Designing a nanobody against a Saccharomycetales ribosomal protein/NADH dehydrogenase domain-containing protein

Target sequence: MSKFVIPTALKELRFHLSQTGEASIPVRNFLTKNYPSLKTQSNYKLPILIRESYGIPPTLTARFERGEEVKTSLEGLDEAGVEKALNELLKR

Starting nanobody, numbered sequentially along the chain: QVQLVESGGGLVQAGGSLRLSCGASGTGFRILEMGWYRQASGKQRELVASIFIDGSTDYADSVKGRFTISRDNAKNTVYLQMNSLKPEDTAVYYCKAEAGRDSGDYDYWGQGTQVTVSS

Co-folded model of the target and the binder:
């Protein structure tokens, strides 16, 4: 059963995480569990970038066709909240 | 690890053309996307064009119809043909590659090449 519906207009996902911050732990756990599903459901074409920086709050950016980007904060979300935020971005 | 080498930048008159190239080298990776971004002085870096592993392309509206991205699969090299150049195309152009490795995808950037379009 498909957990994610990947629109054709979506070209890239970027997860920006802090290297050590507690706020990024639920996002890291989400990625560990769901990265394979995201790759499978995008036919292994969608880049799912993981970028780590010191001292940043976790964020998710979606790049759509023509370079248009939508960004949302993942700060304060648990794993289910991260999944929900991603799915809201995917509904563009 | 992926190493990117850009070439082809320079000074050109408005209406002119340039061709940028970017070669990717390294082993143990699968390139998912290569592309070009640009950053004009005082502005944020923006997508110009990208080409995906399946050959599909994506362009910023500001360059569509004037720029063409292409790929040589045998050389892991992408090209950006820039026609009908305008002064607003003046920027540092960066090559970017997005490649999968064991546990996630990562991006890699070249050092950039300056394109200057005089009026």
């Amino acid at each position: 059963m498909s957990k994610f519906v990947i629109p054709t207009a979506l070209k890239e996902l970027r997860f920006h995480l802090s290297q050590t911050g507690e706020a990024s732990i639920p996002v890291r756990n989400f990625l560990t569990k769901n990265y394979p599903s995201l790759k499978t459901q995008s036919n292994y074409k969608l880049p799912i970038l993981i970028r780590e920086s010191y001292g940043i709050p976790p964020t998710l950016t979606a790049r759509f066709e023509r370079g248009e980007e939508v960004k949302t904060s993942l700060e304060g979300l648990d794993e289910a909240g991260v999944e929900k935020a991603l799915n809201e971005l995917l509904k563009r | 690890q992926v190493q990117l080498v850009e070439s082809g930048g320079g000074l050109v008159q408005a209406g002119g053309s340039l061709r940028l190239s970017c070669g990717a080298s390294g082993t143990g990776f699968r390139i998912l996307e290569m592309g070009w971004y640009r950053q004009a002085s005082g502005k944020q870096r923006e997508l110009v064009a990208s080409i995906f592993i399946d050959g599909s392309t994506d362009y910023a509206d500001s360059v569509k119809g004037r720029f063409t991205i292409s790929r040589d699969n045998a050389k892991n090299t992408v090209y950006l043909q820039m026609n009908s150049l305008k002064p607003e195309d003046t920027a540092v152009y960066y090559c970017k590659a997005e490649a999968g490795r064991d546990s996630g995808d990562y991006d890699y950037w070249g050092q950039g090449t300056q394109v200057t379009v005089s009026s």

All structures and binding outcomes here are computed predictions, not measurements.

Q: Assuming the binder were built with asparagine in place of Asp105, would it beat the starting design?

A: Probably not; it would fall short. In the binder's CDR3 loop, Asp105 forms a salt bridge with target Lys39, hydrogen-bonds to Tyr35 and the backbone of Ile48 and Ile50, and rests against Leu49. Asparagine is similar in shape but neutral, so the missing charge may be the cause.

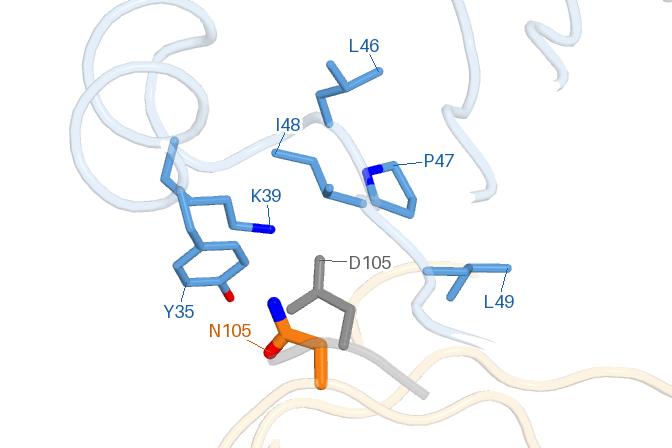
Asparagine in place of Asp105 near target Tyr35 and Lys39, with the old side chain gray, the new one orange and target residues blue. The close-ups each come from a single predicted structure, whose polar contacts are dashed; the text counts only contacts that most of the models share.

Q: Say we put threonine in place of Lys96 and phenylalanine in place of Tyr106 in the binder. Gain, loss, or no real change?

A: A predicted loss. Lys96 pairs with target Glu12, despite the positive Arg14 and Arg51 nearby, while Tyr106 grazes target Leu49 and Ile50. Losing either the salt bridge or the tyrosine hydroxyl could be responsible.

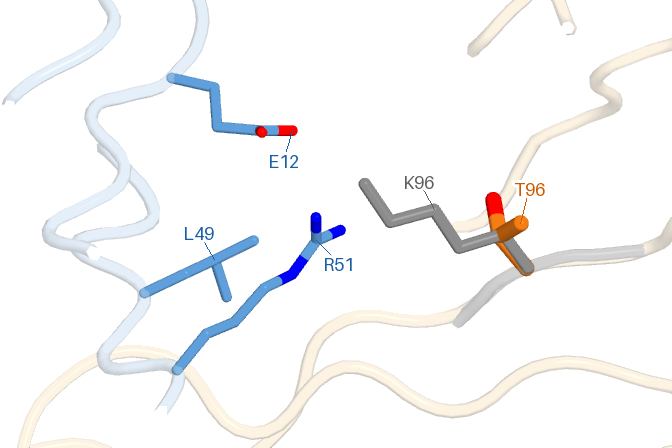
Threonine in place of Lys96, near target Glu12 and Arg51.

Q: What's the likely effect of leucine in place of Ser50 and tyrosine in place of Ser103?

A: Likely a gain in binding, and both enter the running best. Ser103 only brushed target Ile50, whereas tyrosine lies against the hydrophobic Leu31. In CDR2, Ser50 skimmed target Arg63, and leucine finds no lasting partner. The binder shifts: its Phe52 and Ser56 gain contacts with target Lys45, while its Glu33 and Tyr37 release target Arg63. Glu33 also escapes the like charge of target Glu12, which may help.

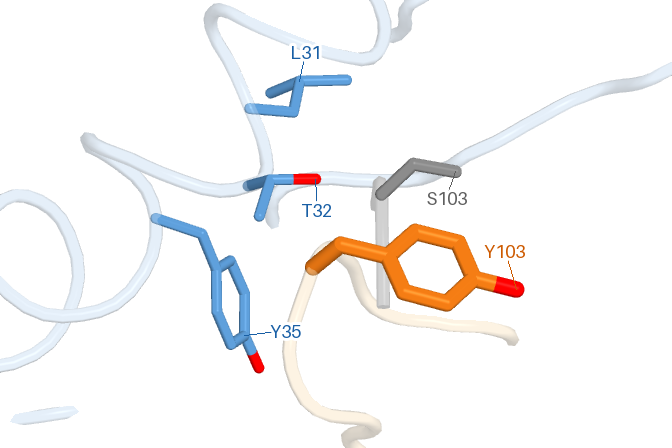
Tyrosine in place of Ser103, near target Leu31, Thr32 and Tyr35.

Q: Should tryptophan in place of Asp105 go into affinity maturation?

A: No; it is predicted to undermine binding severely. The bulky, neutral ring cannot reproduce aspartate's salt bridge to target Lys39, and probably fits poorly beside Tyr35 and Ile48.

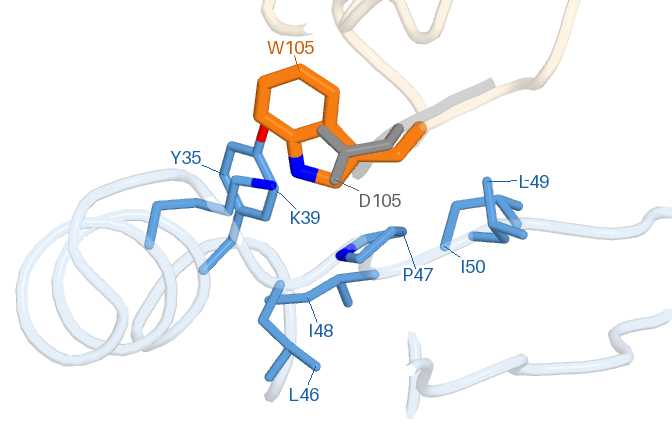
Tryptophan in place of Asp105, near target Tyr35, Lys39 and Ile48.

Q: Would serine in place of Asp105 make a stronger or a weaker candidate?

A: Much weaker, by prediction. Serine is small and can hydrogen-bond, so bulk is unlikely to be the only problem here. It lacks the charge and reach that seem to suit target Lys39 and Tyr35.

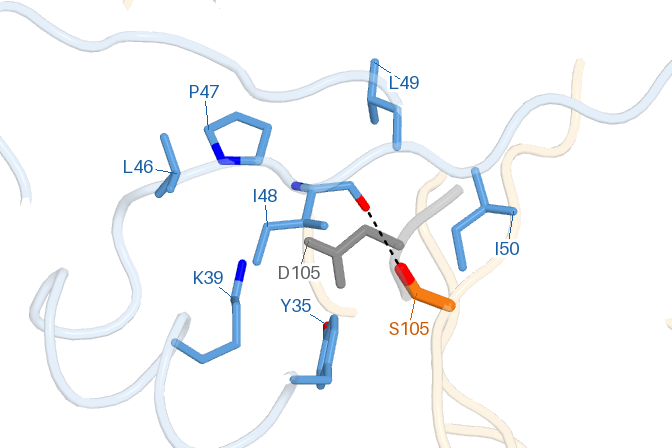
Serine in place of Asp105, near target Tyr35 and Lys39.

Q: Assuming a design had tyrosine in place of Glu98 and aspartate in place of Tyr106, would it beat the running best?

A: Probably not; it is expected to fall far short. Glu98 sits against target Pro47, and Tyr106 against target Ile50. A ring might crowd the first contact, and a charge suits the second poorly, but their effects cannot be separated.

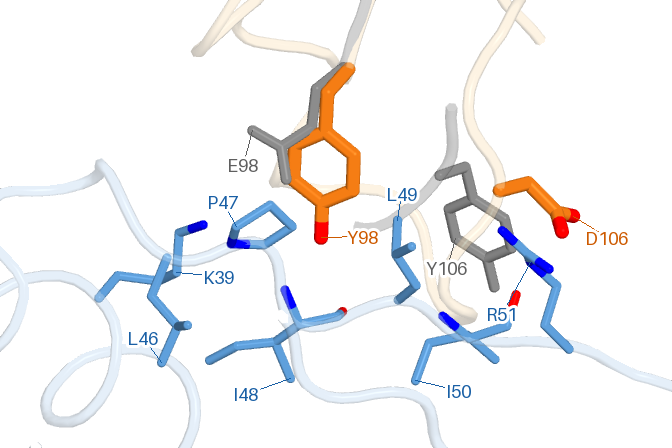
Tyrosine in place of Glu98 and aspartate in place of Tyr106, near target Pro47 and Ile50.

Q: Say we engineered serine in place of Leu50 and arginine in place of Tyr103. Does binding rise, fall or hold?

A: It falls steeply in the prediction. Arginine brings a charge where Tyr103 met the nonpolar target Leu31, a plausible mismatch. Binder Leu50 has no stable target contact, but its removal may matter too.

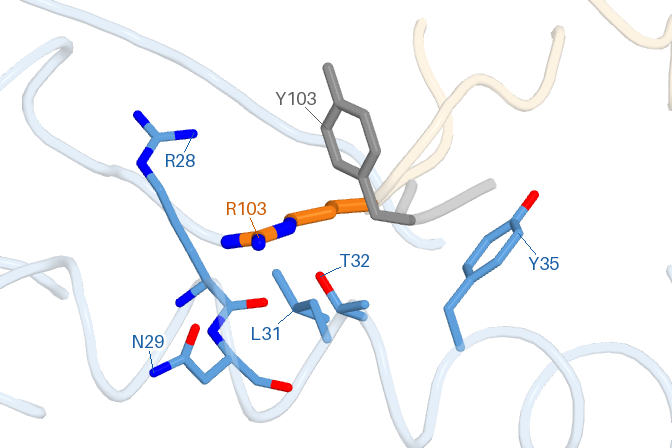
Arginine in place of Tyr103, near target Arg28 and Leu31.

Q: What's the likely effect of leucine in place of Ile53 and valine in place of Arg101?

A: A predicted gain, making this the running best. Ile53 grazed target Tyr44, and leucine makes no consistent contact. Valine, like the arginine before it, only skims target Tyr35. Binder Tyr103 now also reaches target Ile50, but the replaced residues' own contacts do not explain the gain.

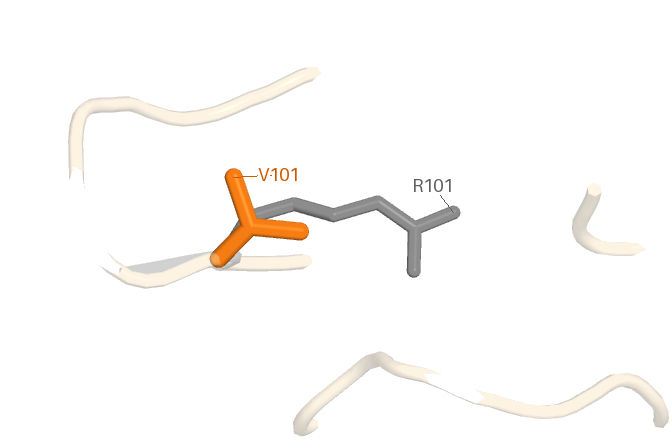
Valine in place of Arg101, with no target residue close enough to draw.

Q: Should glycine in place of Glu98 and tyrosine in place of Gly104 be taken forward?

A: No; modelled binding suffers greatly. Glu98 by now has a salt bridge to target Lys39 as well as its Pro47 contact, and glycine has no side chain for either. Gly104 lies lightly against target Tyr35, Ile48 and Ile50, where a ring may not fit. Either replacement could be at fault.

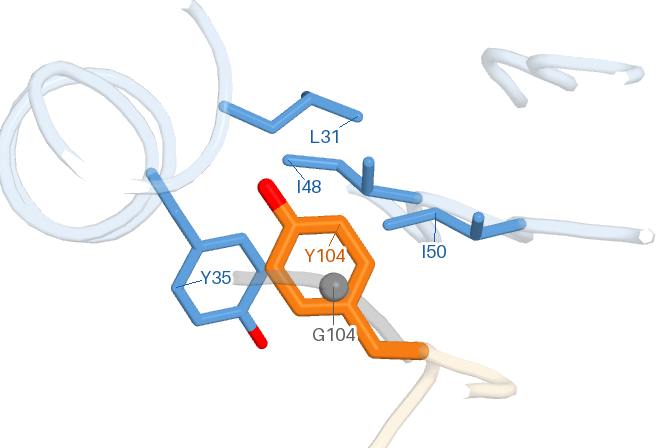
Tyrosine in place of Gly104, near target Tyr35, Ile48 and Ile50.

Q: Would serine in place of Leu50, on its own, make a stronger or a weaker candidate?

A: Far weaker, the prediction suggests. This isolates Leu50 as important, though it has no steady hold on the target to explain why. It may support the binder's own loops.

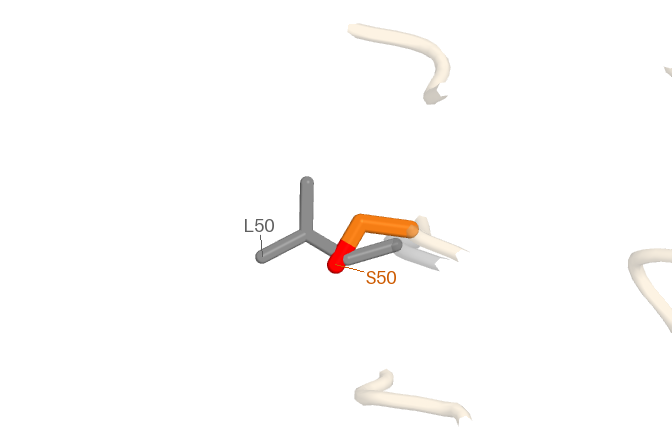
Serine in place of Leu50, with no target residue near enough to show.

Q: If built with phenylalanine in place of Tyr103, would the binder beat the running best?

A: Probably not; its computed binding falls short. Phenylalanine keeps tyrosine's contacts with target Leu31 and Ile50 and adds Thr32 and Tyr35. Touching more residues is thus no guarantee of improvement, and the hydroxyl seems to contribute something the contacts do not reveal.

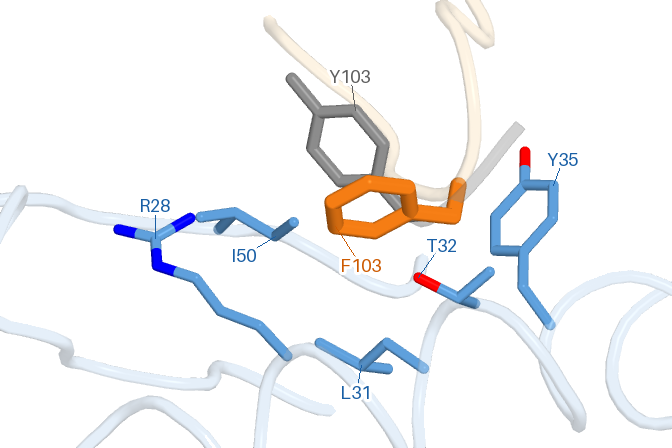
Phenylalanine in place of Tyr103, near target Leu31, Thr32, Tyr35 and Ile50.

Q: Say we put tryptophan in place of Asp102 and methionine in place of Tyr103. Gain, loss, or no real change?

A: A large predicted loss. Asp102 lightly touches the target's helical residues Leu31, Thr32, Tyr35 and Pro36, where tryptophan may be too big. Methionine gives up the ring that rested on target Leu31 and Ile50. Either or both could matter.

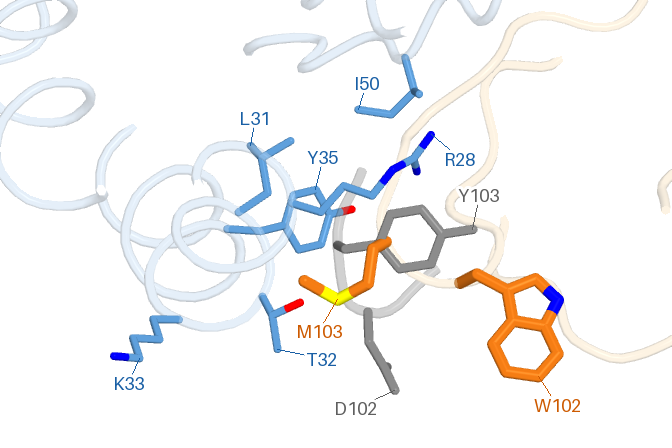
Tryptophan in place of Asp102 and methionine in place of Tyr103, near target Leu31, Thr32 and Tyr35.

Q: What's the likely effect of serine in place of Asp54 and lysine in place of Asp102?

A: Likely a heavy loss in binding. Serine cannot keep Asp54's salt bridge to target Lys45, and lysine reverses the charge at binder position 102. Together they remove negative charge facing a lysine-bearing site, which may account for the result.

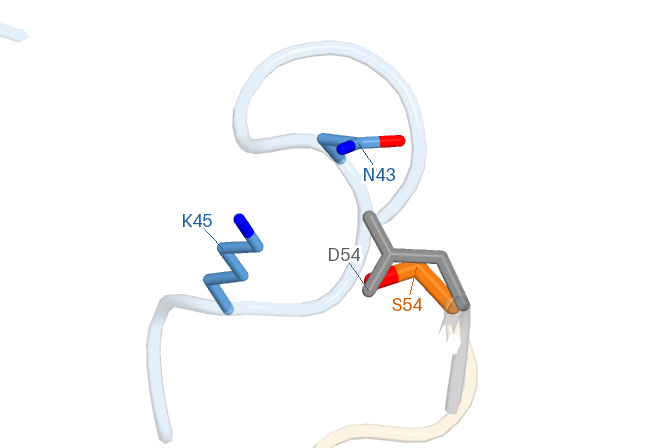
Serine in place of Asp54, near target Asn43 and Lys45.

Q: Should isoleucine in place of Asp105 go into affinity maturation?

A: No; binding is expected to drop sharply. Isoleucine might suit the nonpolar target Ile48 and Leu49, but its side chain can neither hydrogen-bond to Tyr35 nor pair with Lys39. Hydrophobic contact alone seems insufficient.

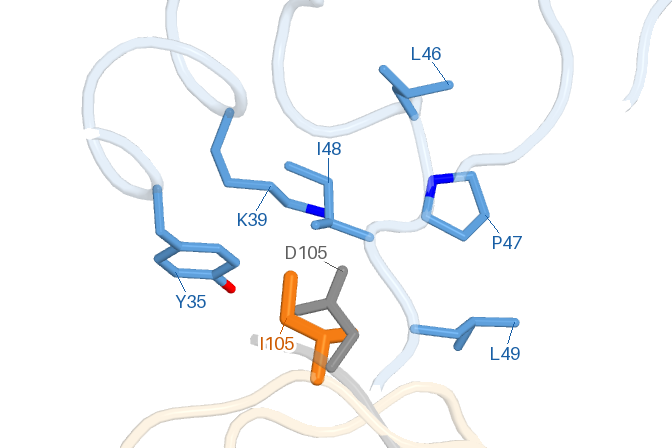
Isoleucine in place of Asp105, near target Tyr35, Lys39 and Leu49.

Q: Would arginine in place of Phe52 and lysine in place of Gly100 make a stronger or a weaker candidate?

A: Much weaker, as modelled. Phe52 leans on target Lys45, which would probably repel arginine. Gly100 brushes target Tyr35, and lysine there adds bulk and another positive charge. Neither replacement can be singled out.

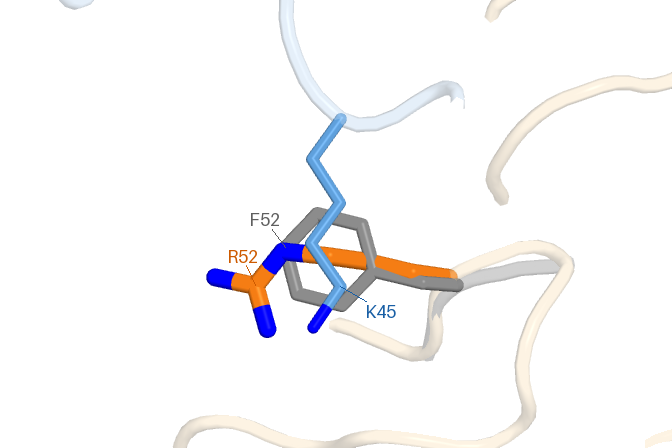
Arginine in place of Phe52, near target Lys45.

Q: Assuming a design had leucine in place of Glu98, would it beat the running best?

A: Most likely, yes, and the replacement is kept. Leucine gives up the salt bridge with target Lys39 but stays against Pro47, whose nonpolar ring may prefer it. Binder Val101 gains a backbone hydrogen bond to target Tyr35, and binder Asp107 a salt bridge with target Arg51, while binder Tyr103 loses its contact with target Ile50.

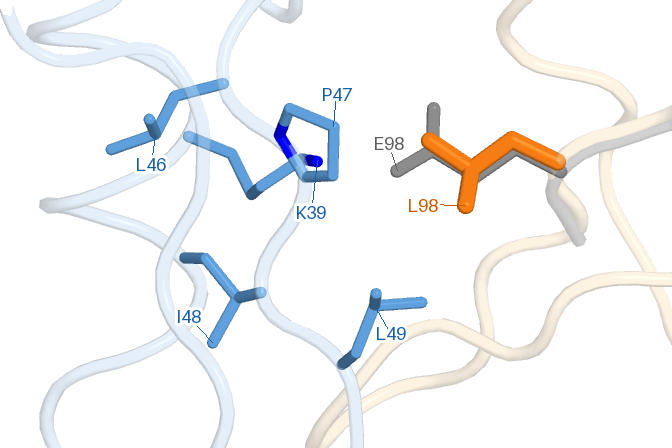
Leucine in place of Glu98, near target Lys39 and Pro47.

The best design overall carries Leu50, Leu53, Leu98, Val101 and Tyr103. It is predicted to bind far better than the start, with moderate confidence in its modelled interface.

Final sequence: QVQLVESGGGLVQAGGSLRLSCGASGTGFRILEMGWYRQASGKQRELVALIFLDGSTDYADSVKGRFTISRDNAKNTVYLQMNSLKPEDTAVYYCKALAGVDYGDYDYWGQGTQVTVSS

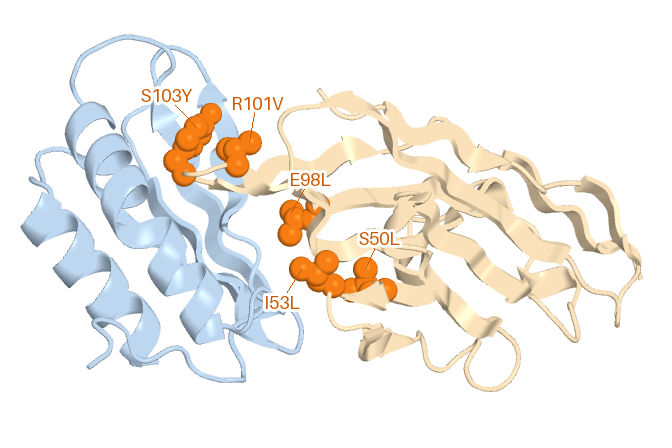
The final complex, with the target pale blue, the binder pale orange and the replaced side chains as orange spheres.

The predictions favor a CDR3 that lies along the target strand from Ile48 to Arg51. Binder position 105 wants aspartate, which pairs with target Lys39 and hydrogen-bonds to Tyr35. Around it, the favored arrangement sets binder Leu98 on target Pro47, binder Tyr106 on target Ile50, and the acidic binder Asp107 beside target Arg51. In CDR2, aromatic Phe52, acidic Asp54 and polar Ser56 all engage target Lys45. Leucine is favored over serine at binder position 50, and tyrosine over phenylalanine at 103, although contacts explain neither preference.

The predictions argue against neutral replacements for Asp105. Less certainly, because these came in pairs, they discourage new positive charges facing the target and bulky rings at binder positions 102 and 104. Most losing designs gave no reliable bound structure, so the reasons offered for them are inferred from the contacts they put at risk.